# Editing a minibinder against aminomethyltransferase

The target is aminomethyltransferase: MLRHSPLYEEHFQAKAHFIDFASWEMPLHYGSQIHEHHRVRQHVGIFDISHMGIVDIKGKDARSFLRFLLANDIAKLKDIGYALYSCMLNDNGGVIDDLIVYYLSHSYYRLVMNAVTREKDLNWIKQQSRSYQVNVNEQPKICIIAIQGPAVFSVAQKIFDKAIYLKLTQLKPFQFILLDNLLIIARTGYTGENGLEIMVPDVQAHEVWQKAIRGGVQPCGLGARDTLRLEAGLNLYGIDMDETTSPLCSNLGWTVSWEDPNRNFIGRTSLETQLKRGIKEQLVGLIMEEPGVLRNHEKIWLNNLQKGKITSGSFSPTLRKGIALARIPNKVFETASIKRRNKQIPVKITKPPFVRRGKKTF

The starting design is a 72-residue minibinder: SLARDIADAQRDLQRERREDAANPEPAGTPEAIQRRHYRAINFSHLVELGEQVIRDEGADPEDAQAFRRLLQ

Here is the predicted structure of the unmutated complex.
Amino acid sequence: MLRHSPLYEEHFQAKAHFIDFASWEMPLHYGSQIHEHHRVRQHVGIFDISHMGIVDIKGKDARSFLRFLLANDIAKLKDIGYALYSCMLNDNGGVIDDLIVYYLSHSYYRLVMNAVTREKDLNWIKQQSRSYQVNVNEQPKICIIAIQGPAVFSVAQKIFDKAIYLKLTQLKPFQFILLDNLLIIARTGYTGENGLEIMVPDVQAHEVWQKAIRGGVQPCGLGARDTLRLEAGLNLYGIDMDETTSPLCSNLGWTVSWEDPNRNFIGRTSLETQLKRGIKEQLVGLIMEEPGVLRNHEKIWLNNLQKGKITSGSFSPTLRKGIALARIPNKVFETASIKRRNKQIPVKITKPPFVRRGKKTF
Amino acid sequence: SLARDIADAQRDLQRERREDAANPEPAGTPEAIQRRHYRAINFSHLVELGEQVIRDEGADPEDAQAFRRLLQ
Repeated sequence: MLRHSPLYEEHFQAKAHFIDFASWEMPLHYGSQIHEHHRVRQHVGIFDISHMGIVDIKGKDARSFLRFLLANDIAKLKDIGYALYSCMLNDNGGVIDDLIVYYLSHSYYRLVMNAVTREKDLNWIKQQSRSYQVNVNEQPKICIIAIQGPAVFSVAQKIFDKAIYLKLTQLKPFQFILLDNLLIIARTGYTGENGLEIMVPDVQAHEVWQKAIRGGVQPCGLGARDTLRLEAGLNLYGIDMDETTSPLCSNLGWTVSWEDPNRNFIGRTSLETQLKRGIKEQLVGLIMEEPGVLRNHEKIWLNNLQKGKITSGSFSPTLRKGIALARIPNKVFETASIKRRNKQIPVKITKPPFVRRGKKTF
Repeated sequence: SLARDIADAQRDLQRERREDAANPEPAGTPEAIQRRHYRAINFSHLVELGEQVIRDEGADPEDAQAFRRLLQ
């Protein structure tokens, strides 16, 4: 009934605790998600993220199509081996999904998209591509493995041969190498740490995973992935933004490219209107200095008026404090608080991230 | 206290998860599915955090027992 990663047997043998995630049976953790979180911050962890959607865009119109489809401008991808983070917007400027675009070869791009939105995104992309000479194809037989943490390159040295390893050490963030068109190793992540994300054919995935495990790498599940991304201040689609919110109120304005005034991307007119009227909300970080946890949907009192809401709330294992992303009015506030058992508990407004390279940023 | 906040959050999340199971999302929109996933992931985090707090701080046995019952 549920889909299984090609690495499912590896997870089962490692005694993973599974959950249903976007109709995939995926590891939530392998015993302790808090321990897994710390292993990523202090050393290195490995994640199976094969549930993510992969869509290839090929054809003579691929570049012009993607310049229309996406809010960021893939014209920034000057050479093969570069990737770009972008939002995909609806006509009202709301976020359909966030994703990464990979420039694989002339007229050939790859999108990596969130699991829960896989079908919605594919339908939208196909619909919008009708007047472009492109082929839109899903890639179901590719595993995605993320290796994240300060020791990521020492692990890479154990997995890949010397020539590949040397190339990997020279990658800048959002660069990748493409090997024989089947293996992609990108300097990307979702943890705030140095990391690699590896797209590998399913038949080869076990070897990569087992080499990392034999090298002492901690397998990590969706639980650690969430606390790590939140500490890094990274948004989660469907929680921190959705089709009713623009990137401009979601701390994603930096992903929208305005450099080419003649690029007519989907949602541009709506975003221009929002800018002219003034952006009314912002997405900020919150830290609860007192012992406690922050929860989704909690109301926030700003200068003693109830005006904000937590989008992502959790407890940071690194900071040992409640942390959150929250949408609040786009102005400066002197005080912020949450209500607990009829008391106002102060919270500190900050700019994400909360943790950078394992260290507190506030 | 941290233990009380964890217990309250778990109780609220458990209630929401039971409501999710009893009333499946009519559309099953990606956003609704993601919210359900986030509740499950966050509940698991709070369970582990609560167990760690009890272990480290020697929480009241009644609080520990009540906490474990929420897992059922």

Every structure and binding outcome here comes from computation, not experiment.

1. What happens when the binder's second helix changes asparagine 42 to lysine and histidine 45 to tyrosine? The pair is expected to enhance affinity. Asn42 only grazes the target, whereas Lys42 forms a salt bridge with its Asp226 and a hydrogen bond to its Gly313 backbone. Tyr45 keeps the histidine's contacts and adds packing against target Gln33 and Phe315. Either edit could be responsible, and both enter the template, the best design so far, on which each new variant is built.

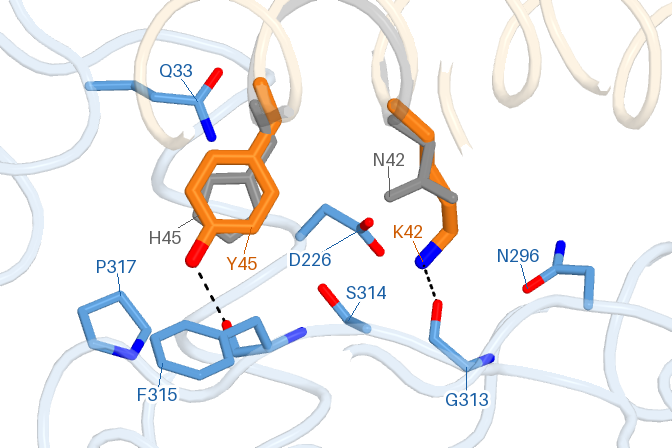
Asparagine 42 to lysine and histidine 45 to tyrosine, with old side chains gray, new ones orange, and target residues including Asp226 and Phe315 blue. Each close-up shows one of several predicted models, with close polar atoms joined by dashes; some don't hold up in repeat predictions, and the text doesn't count them.

2. Does it matter if the same helix changes histidine 37 to isoleucine and tyrosine 38 to glutamine? Predicted affinity stays about level. Ile37 still rests on target Phe21 but gives up hydrogen bonds to the backbone of Asp20 and Ala22. Gln38 exchanges the ring's packing on target Phe21 and Asp226 for hydrogen bonds to Asp226 and Asn296. The gains and losses may cancel, and neither edit is kept.

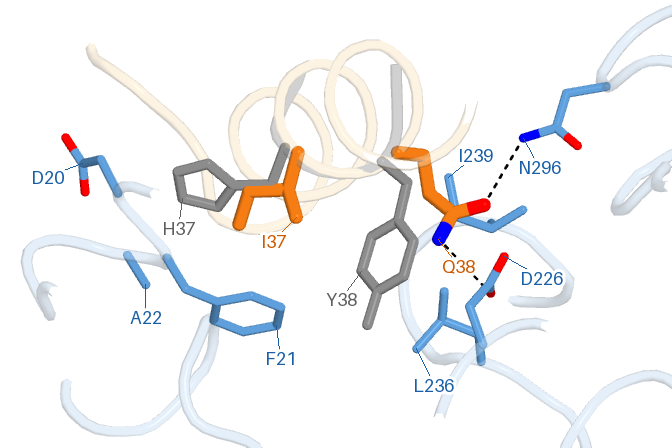
Histidine 37 to isoleucine and tyrosine 38 to glutamine, near target Phe21, Asp226 and Asn296.

3. What about aspartate 5 to glutamate, in the binder's first helix? This is expected to make little difference. The longer acid keeps the salt bridge to target Arg340, swaps the one to Arg295 for one to Arg341, and loses a hydrogen bond to the Val293 backbone. This arginine-rich patch seems to accept either acid. The template stands.

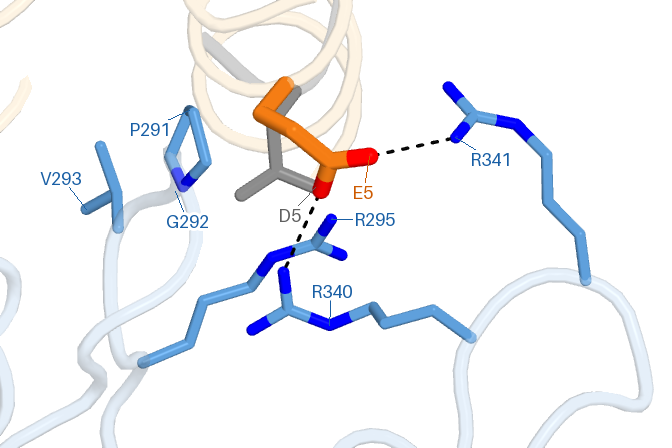
Aspartate 5 to glutamate, among target Arg295, Arg340 and Arg341.

4. How does tyrosine 38 to glutamine fare alone? It is expected neither to help nor to hurt. The amide again hydrogen-bonds to target Asp226 and Asn296 and lies against Leu236 and Ile239, while the ring's contact with Phe21 disappears. Polar bonds apparently compensate for aromatic packing at this chemically mixed site. The template retains Tyr38.

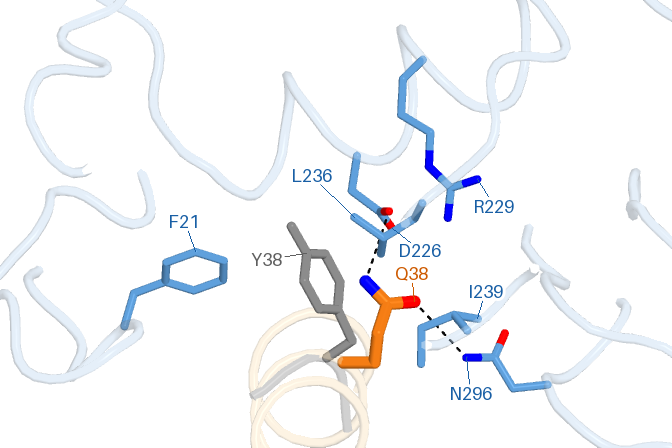
Tyrosine 38 to glutamine, beside target Asp226, Leu236 and Asn296.

5. What comes of combining aspartate 5 to glutamate, glutamine 34 to methionine and histidine 37 to isoleucine? Together they are expected to enhance affinity. In the second helix, Met34 loses glutamine's hydrogen bond to the target's Tyr237 backbone, but adds Phe21, Leu236 and Gly238 to its existing neighbors Val116 and Ile239. Binder Glu5 holds target Arg340, Ile37 stays on Phe21, and binder Tyr38 gains hydrogen bonds to target Asp226 and Arg229. Flexible, nonpolar methionine plausibly suits this greasy patch, though it is never tested alone. All three edits join the template.

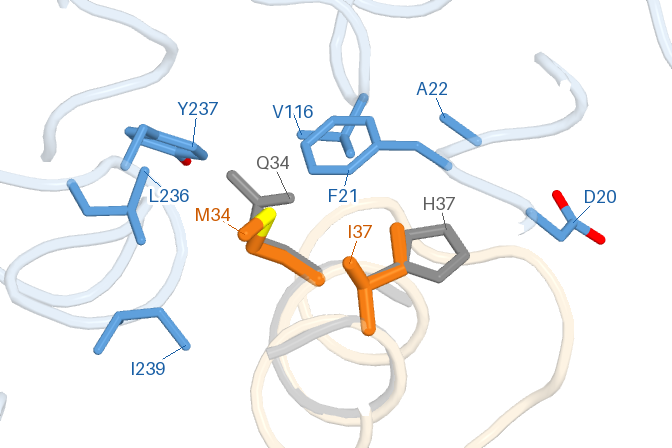
Glutamine 34 to methionine and histidine 37 to isoleucine, with target Phe21, Val116 and Leu236.

6. How does the binder respond to leucine 2 to tryptophan with arginine 35 to aspartate? This variant is expected to reduce affinity. In the first helix, Trp2 meets the same target residues as leucine: Pro291, Gly292 and Phe315. In the second, Asp35 hydrogen-bonds to target His297, where arginine makes only glancing contacts. However, binder Glu31 loses its bonds to target Lys120 and Tyr237 and sits near the like-charged Asp242. That disruption may explain the decline, though neither edit can be singled out. Both are dropped.

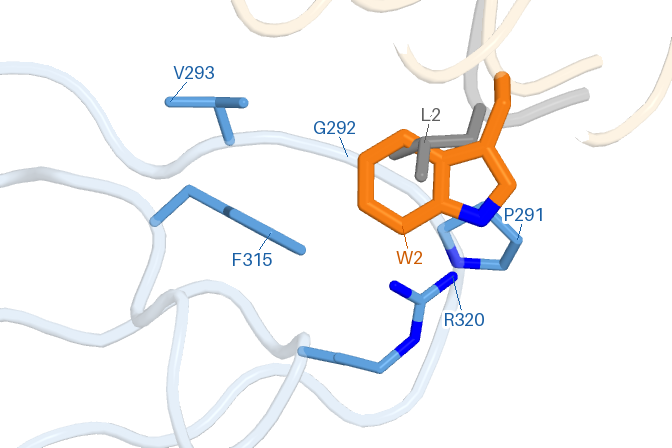
Leucine 2 to tryptophan, next to target Pro291, Gly292 and Phe315.

7. What follows from tyrosine 45 to asparagine plus leucine 46 to aspartate? The combination is expected to hurt badly. In the template, Tyr45 lies against target Gln33, Ile34, Thr227 and Phe315, and Leu46 covers target Val293. The variant cannot be placed reliably on the target, so its contacts are unknown. Replacing two packing side chains with a small amide and a charge probably undermines this part of the interface. The template is unchanged.

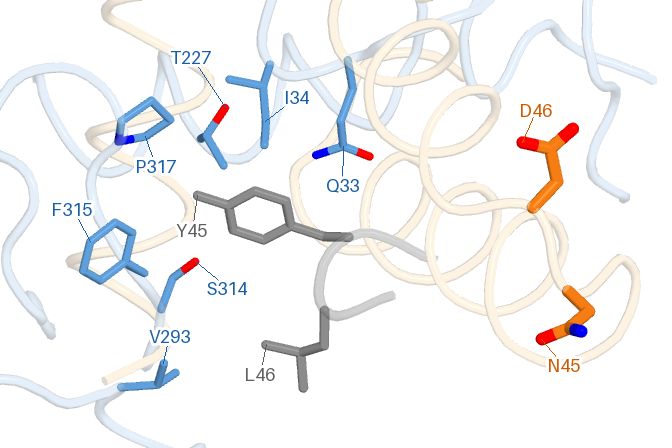
Tyrosine 45 to asparagine and leucine 46 to aspartate, overlaid on the template's pose near target Ile34, Val293 and Phe315.

8. And tyrosine 45 to serine, by itself? The edit is expected to reduce affinity. Serine hydrogen-bonds to target Gln33 but loses the ring's packing and the bond to the Phe315 backbone. Binder Lys42 gains bonds to target Asp226 and Ser314 without making up the difference. This suggests that bulk matters at position 45, and tyrosine stays.

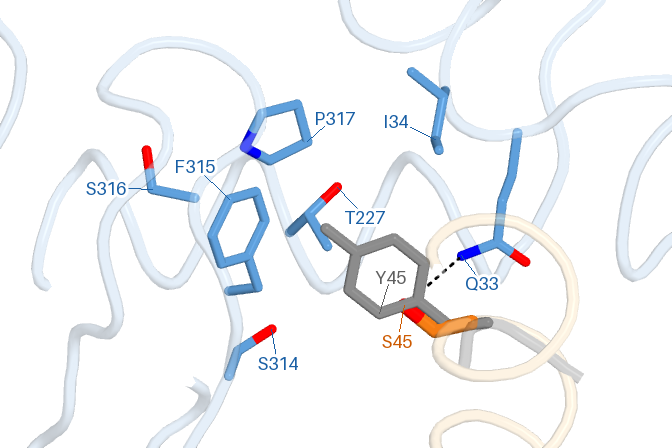
Tyrosine 45 to serine, with target Gln33, Ile34, Thr227 and Phe315.

9. What is the effect of glutamate 31 to histidine together with tyrosine 45 to glutamine? These edits are expected to hurt. Gln45 hydrogen-bonds to target Ser314 and the Phe315 backbone but lacks tyrosine's packing. His31, early in the second helix, hardly reaches the target, giving up glutamate's salt bridge to Lys120 and hydrogen bond to Tyr237. The result fits a need for the ring at 45, although the two effects cannot be separated. Neither edit goes forward.

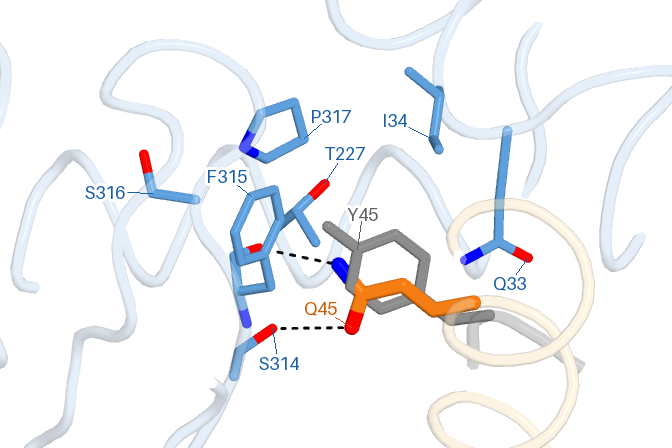
Tyrosine 45 to glutamine, near target Ile34, Ser314 and Phe315.

10. Does leucine 49 to glycine change the picture? It is expected to reduce affinity sharply. Leu49, a helical turn beyond Tyr45, nestles against target Ile34 and Phe315, while glycine only brushes Ile34. Removing the side chain likely leaves hydrophobic surface uncovered, and glycine may also loosen the helix. The template keeps its leucine.

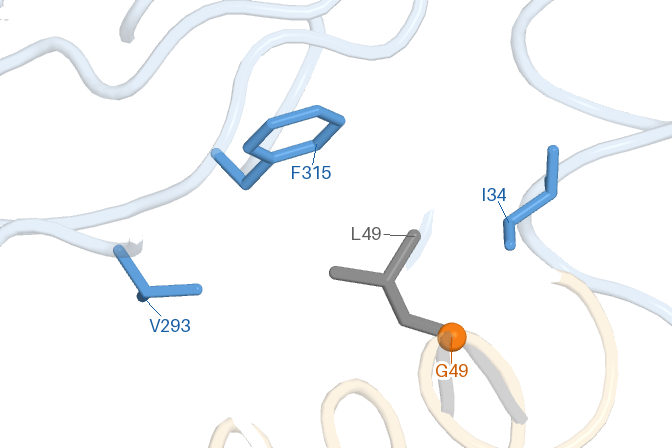
Leucine 49 to glycine, opposite target Ile34, Val293 and Phe315.

11. What does alanine 3 to isoleucine do? It is expected to help. Neither side chain makes lasting contact with the target from this spot near the start of the first helix, so the contacts do not explain the gain. Ile3 becomes part of the template.

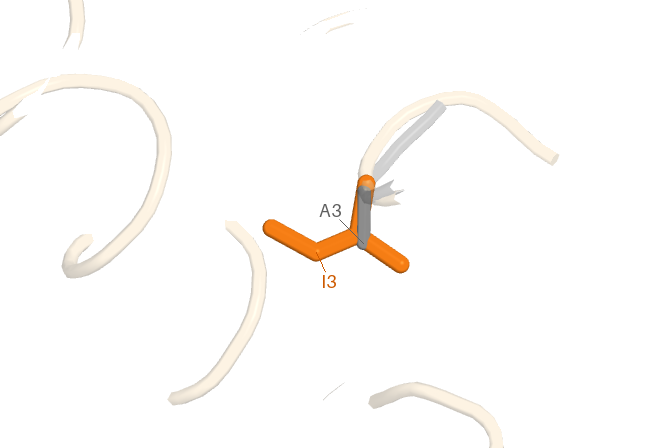
Alanine 3 to isoleucine, with no target residue near enough to show.

12. How do alanine 9 to aspartate and leucine 49 to isoleucine perform together? They are expected to hurt a great deal. In the first helix, Asp9 loses alanine's contact with target Val293 and touches Arg295 without forming a salt bridge. Ile49 keeps target Phe315 but misses Ile34, and binder Glu31 loses its bonds to target Lys120 and Tyr237. A charge in a snug site, a differently branched side chain at 49, or both could be at fault. The variant is set aside.

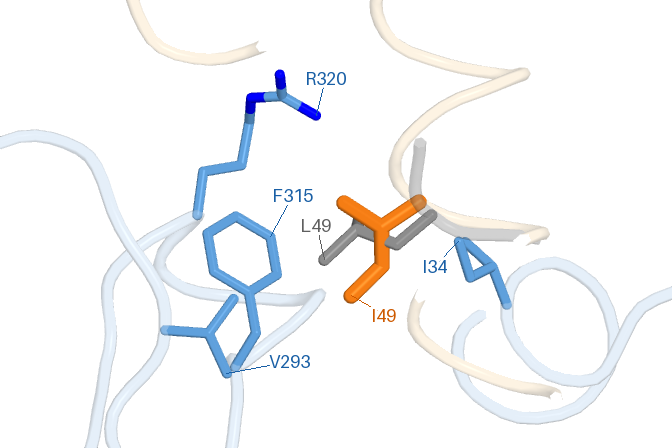
Leucine 49 to isoleucine, beside target Ile34 and Phe315.

13. What if the first helix changes aspartate 8 to leucine? Affinity is expected to hold roughly steady. Aspartate's salt bridge to target Arg341 vanishes, and leucine merely skims Arg340 and Arg341. Elsewhere, binder Lys42 gains a salt bridge to target Asp226 as binder Glu31 loses its own to Lys120. The charge pair at position 8 looks dispensable, but the edit is not adopted.

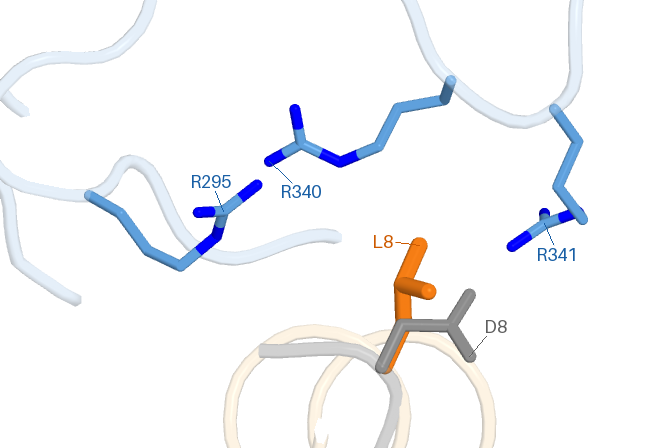
Aspartate 8 to leucine, near target Arg295, Arg340 and Arg341.

14. Where do alanine 9 to glutamine and glutamate 31 to tyrosine lead? No clear change in affinity is predicted. Gln9 preserves alanine's contacts with target Val293 and Arg295, suggesting room for a larger neutral residue. Tyr31 gives up the bonds to target Lys120 and Tyr237 and leans on His297 instead. Moving an acid away from target Asp242 might offset that loss. The template remains as it is.

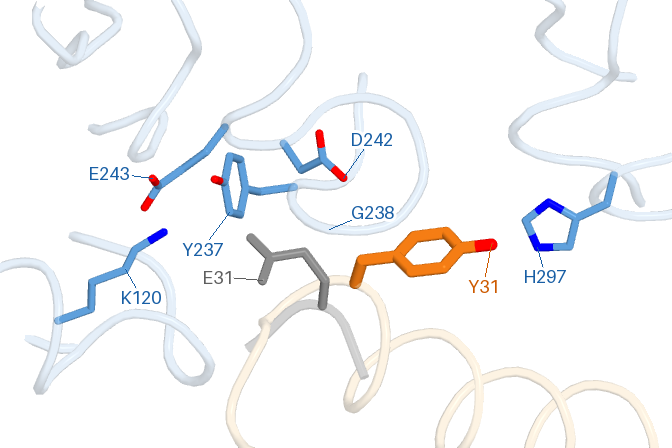
Glutamate 31 to tyrosine, with target Lys120, Tyr237, Asp242 and His297.

15. What results from aspartate 12 to tyrosine, glutamate 31 to tyrosine and glutamine 52 to phenylalanine? The trio is expected to leave affinity much the same. Tyr12, in the first helix, trades a salt bridge with target Arg295 for packing against it and a hydrogen bond to the Asn296 backbone. In the second helix, Tyr31 and Phe52 make only faint contact, losing bonds to target Lys120 and Tyr237 and to Arg320, respectively. New hydrogen bonds from binder Glu16 and Arg35 to target His297 may compensate. None of the edits is retained.

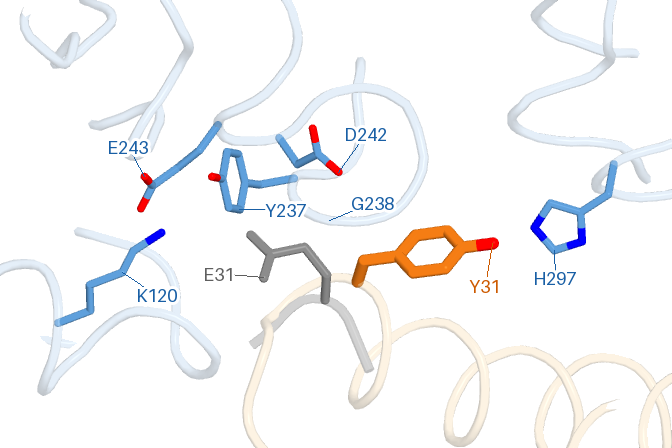
Glutamate 31 to tyrosine, near target Lys120, Gly238, Asp242 and His297.

16. Is the binder sensitive to isoleucine 33 to valine? The edit is expected to be about neutral. From the second helix, Ile33 rests on target Ala22 and Val116, which the shorter valine scarcely reaches. Those contacts seem to contribute little, and the template keeps isoleucine.

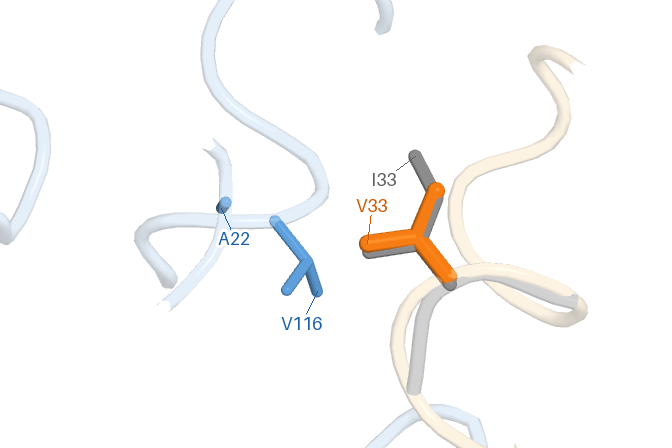
Isoleucine 33 to valine, beside target Ala22 and Val116.

The best design overall is variant 11: SLIREIADAQRDLQRERREDAANPEPAGTPEAIMRRIYRAIKFSYLVELGEQVIRDEGADPEDAQAFRRLLQ

It carries alanine 3 to isoleucine, aspartate 5 to glutamate, glutamine 34 to methionine, histidine 37 to isoleucine, asparagine 42 to lysine and histidine 45 to tyrosine. Together these are expected to enhance affinity greatly over the start, and the interface is modelled with confidence.

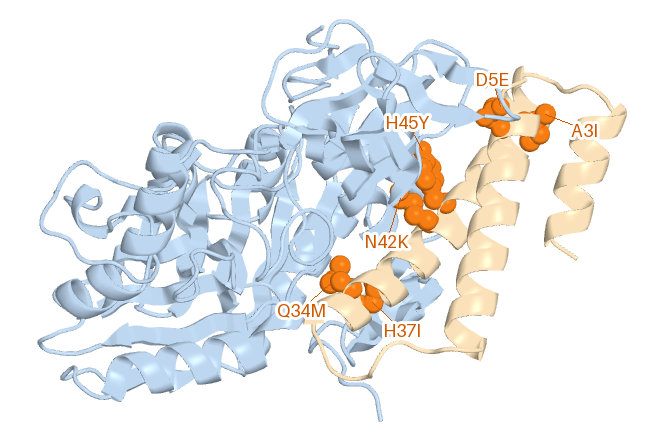
The final complex, with the target pale blue, the binder pale orange, and side chains that differ from the start as orange spheres.

The predictions favor a binder whose second helix covers the target's nonpolar patches. The clearest preferences are a large aromatic side chain at 45 and leucine at 49, both against target Ile34 and Phe315, with binder Leu46 on nearby Val293. Hydrophobic Met34 and Ile37 around target Phe21, and Lys42 near target Gly313 and Asp226, also belong to favored variants, though only in combination with other edits. Binder position 38 accepts tyrosine or glutamine, each able to hydrogen-bond to target Asp226.

On the first helix, acids at 5, 8 and 12 face target arginines, but individual salt bridges appear replaceable, and Ile3 is favored for reasons the contacts leave open. The predictions argue against smaller polar residues at 45 and glycine at 49. They also advise caution with aspartate at 9, 35 or 46, tryptophan at 2 and isoleucine at 49, each seen only in a pair of edits expected to reduce affinity.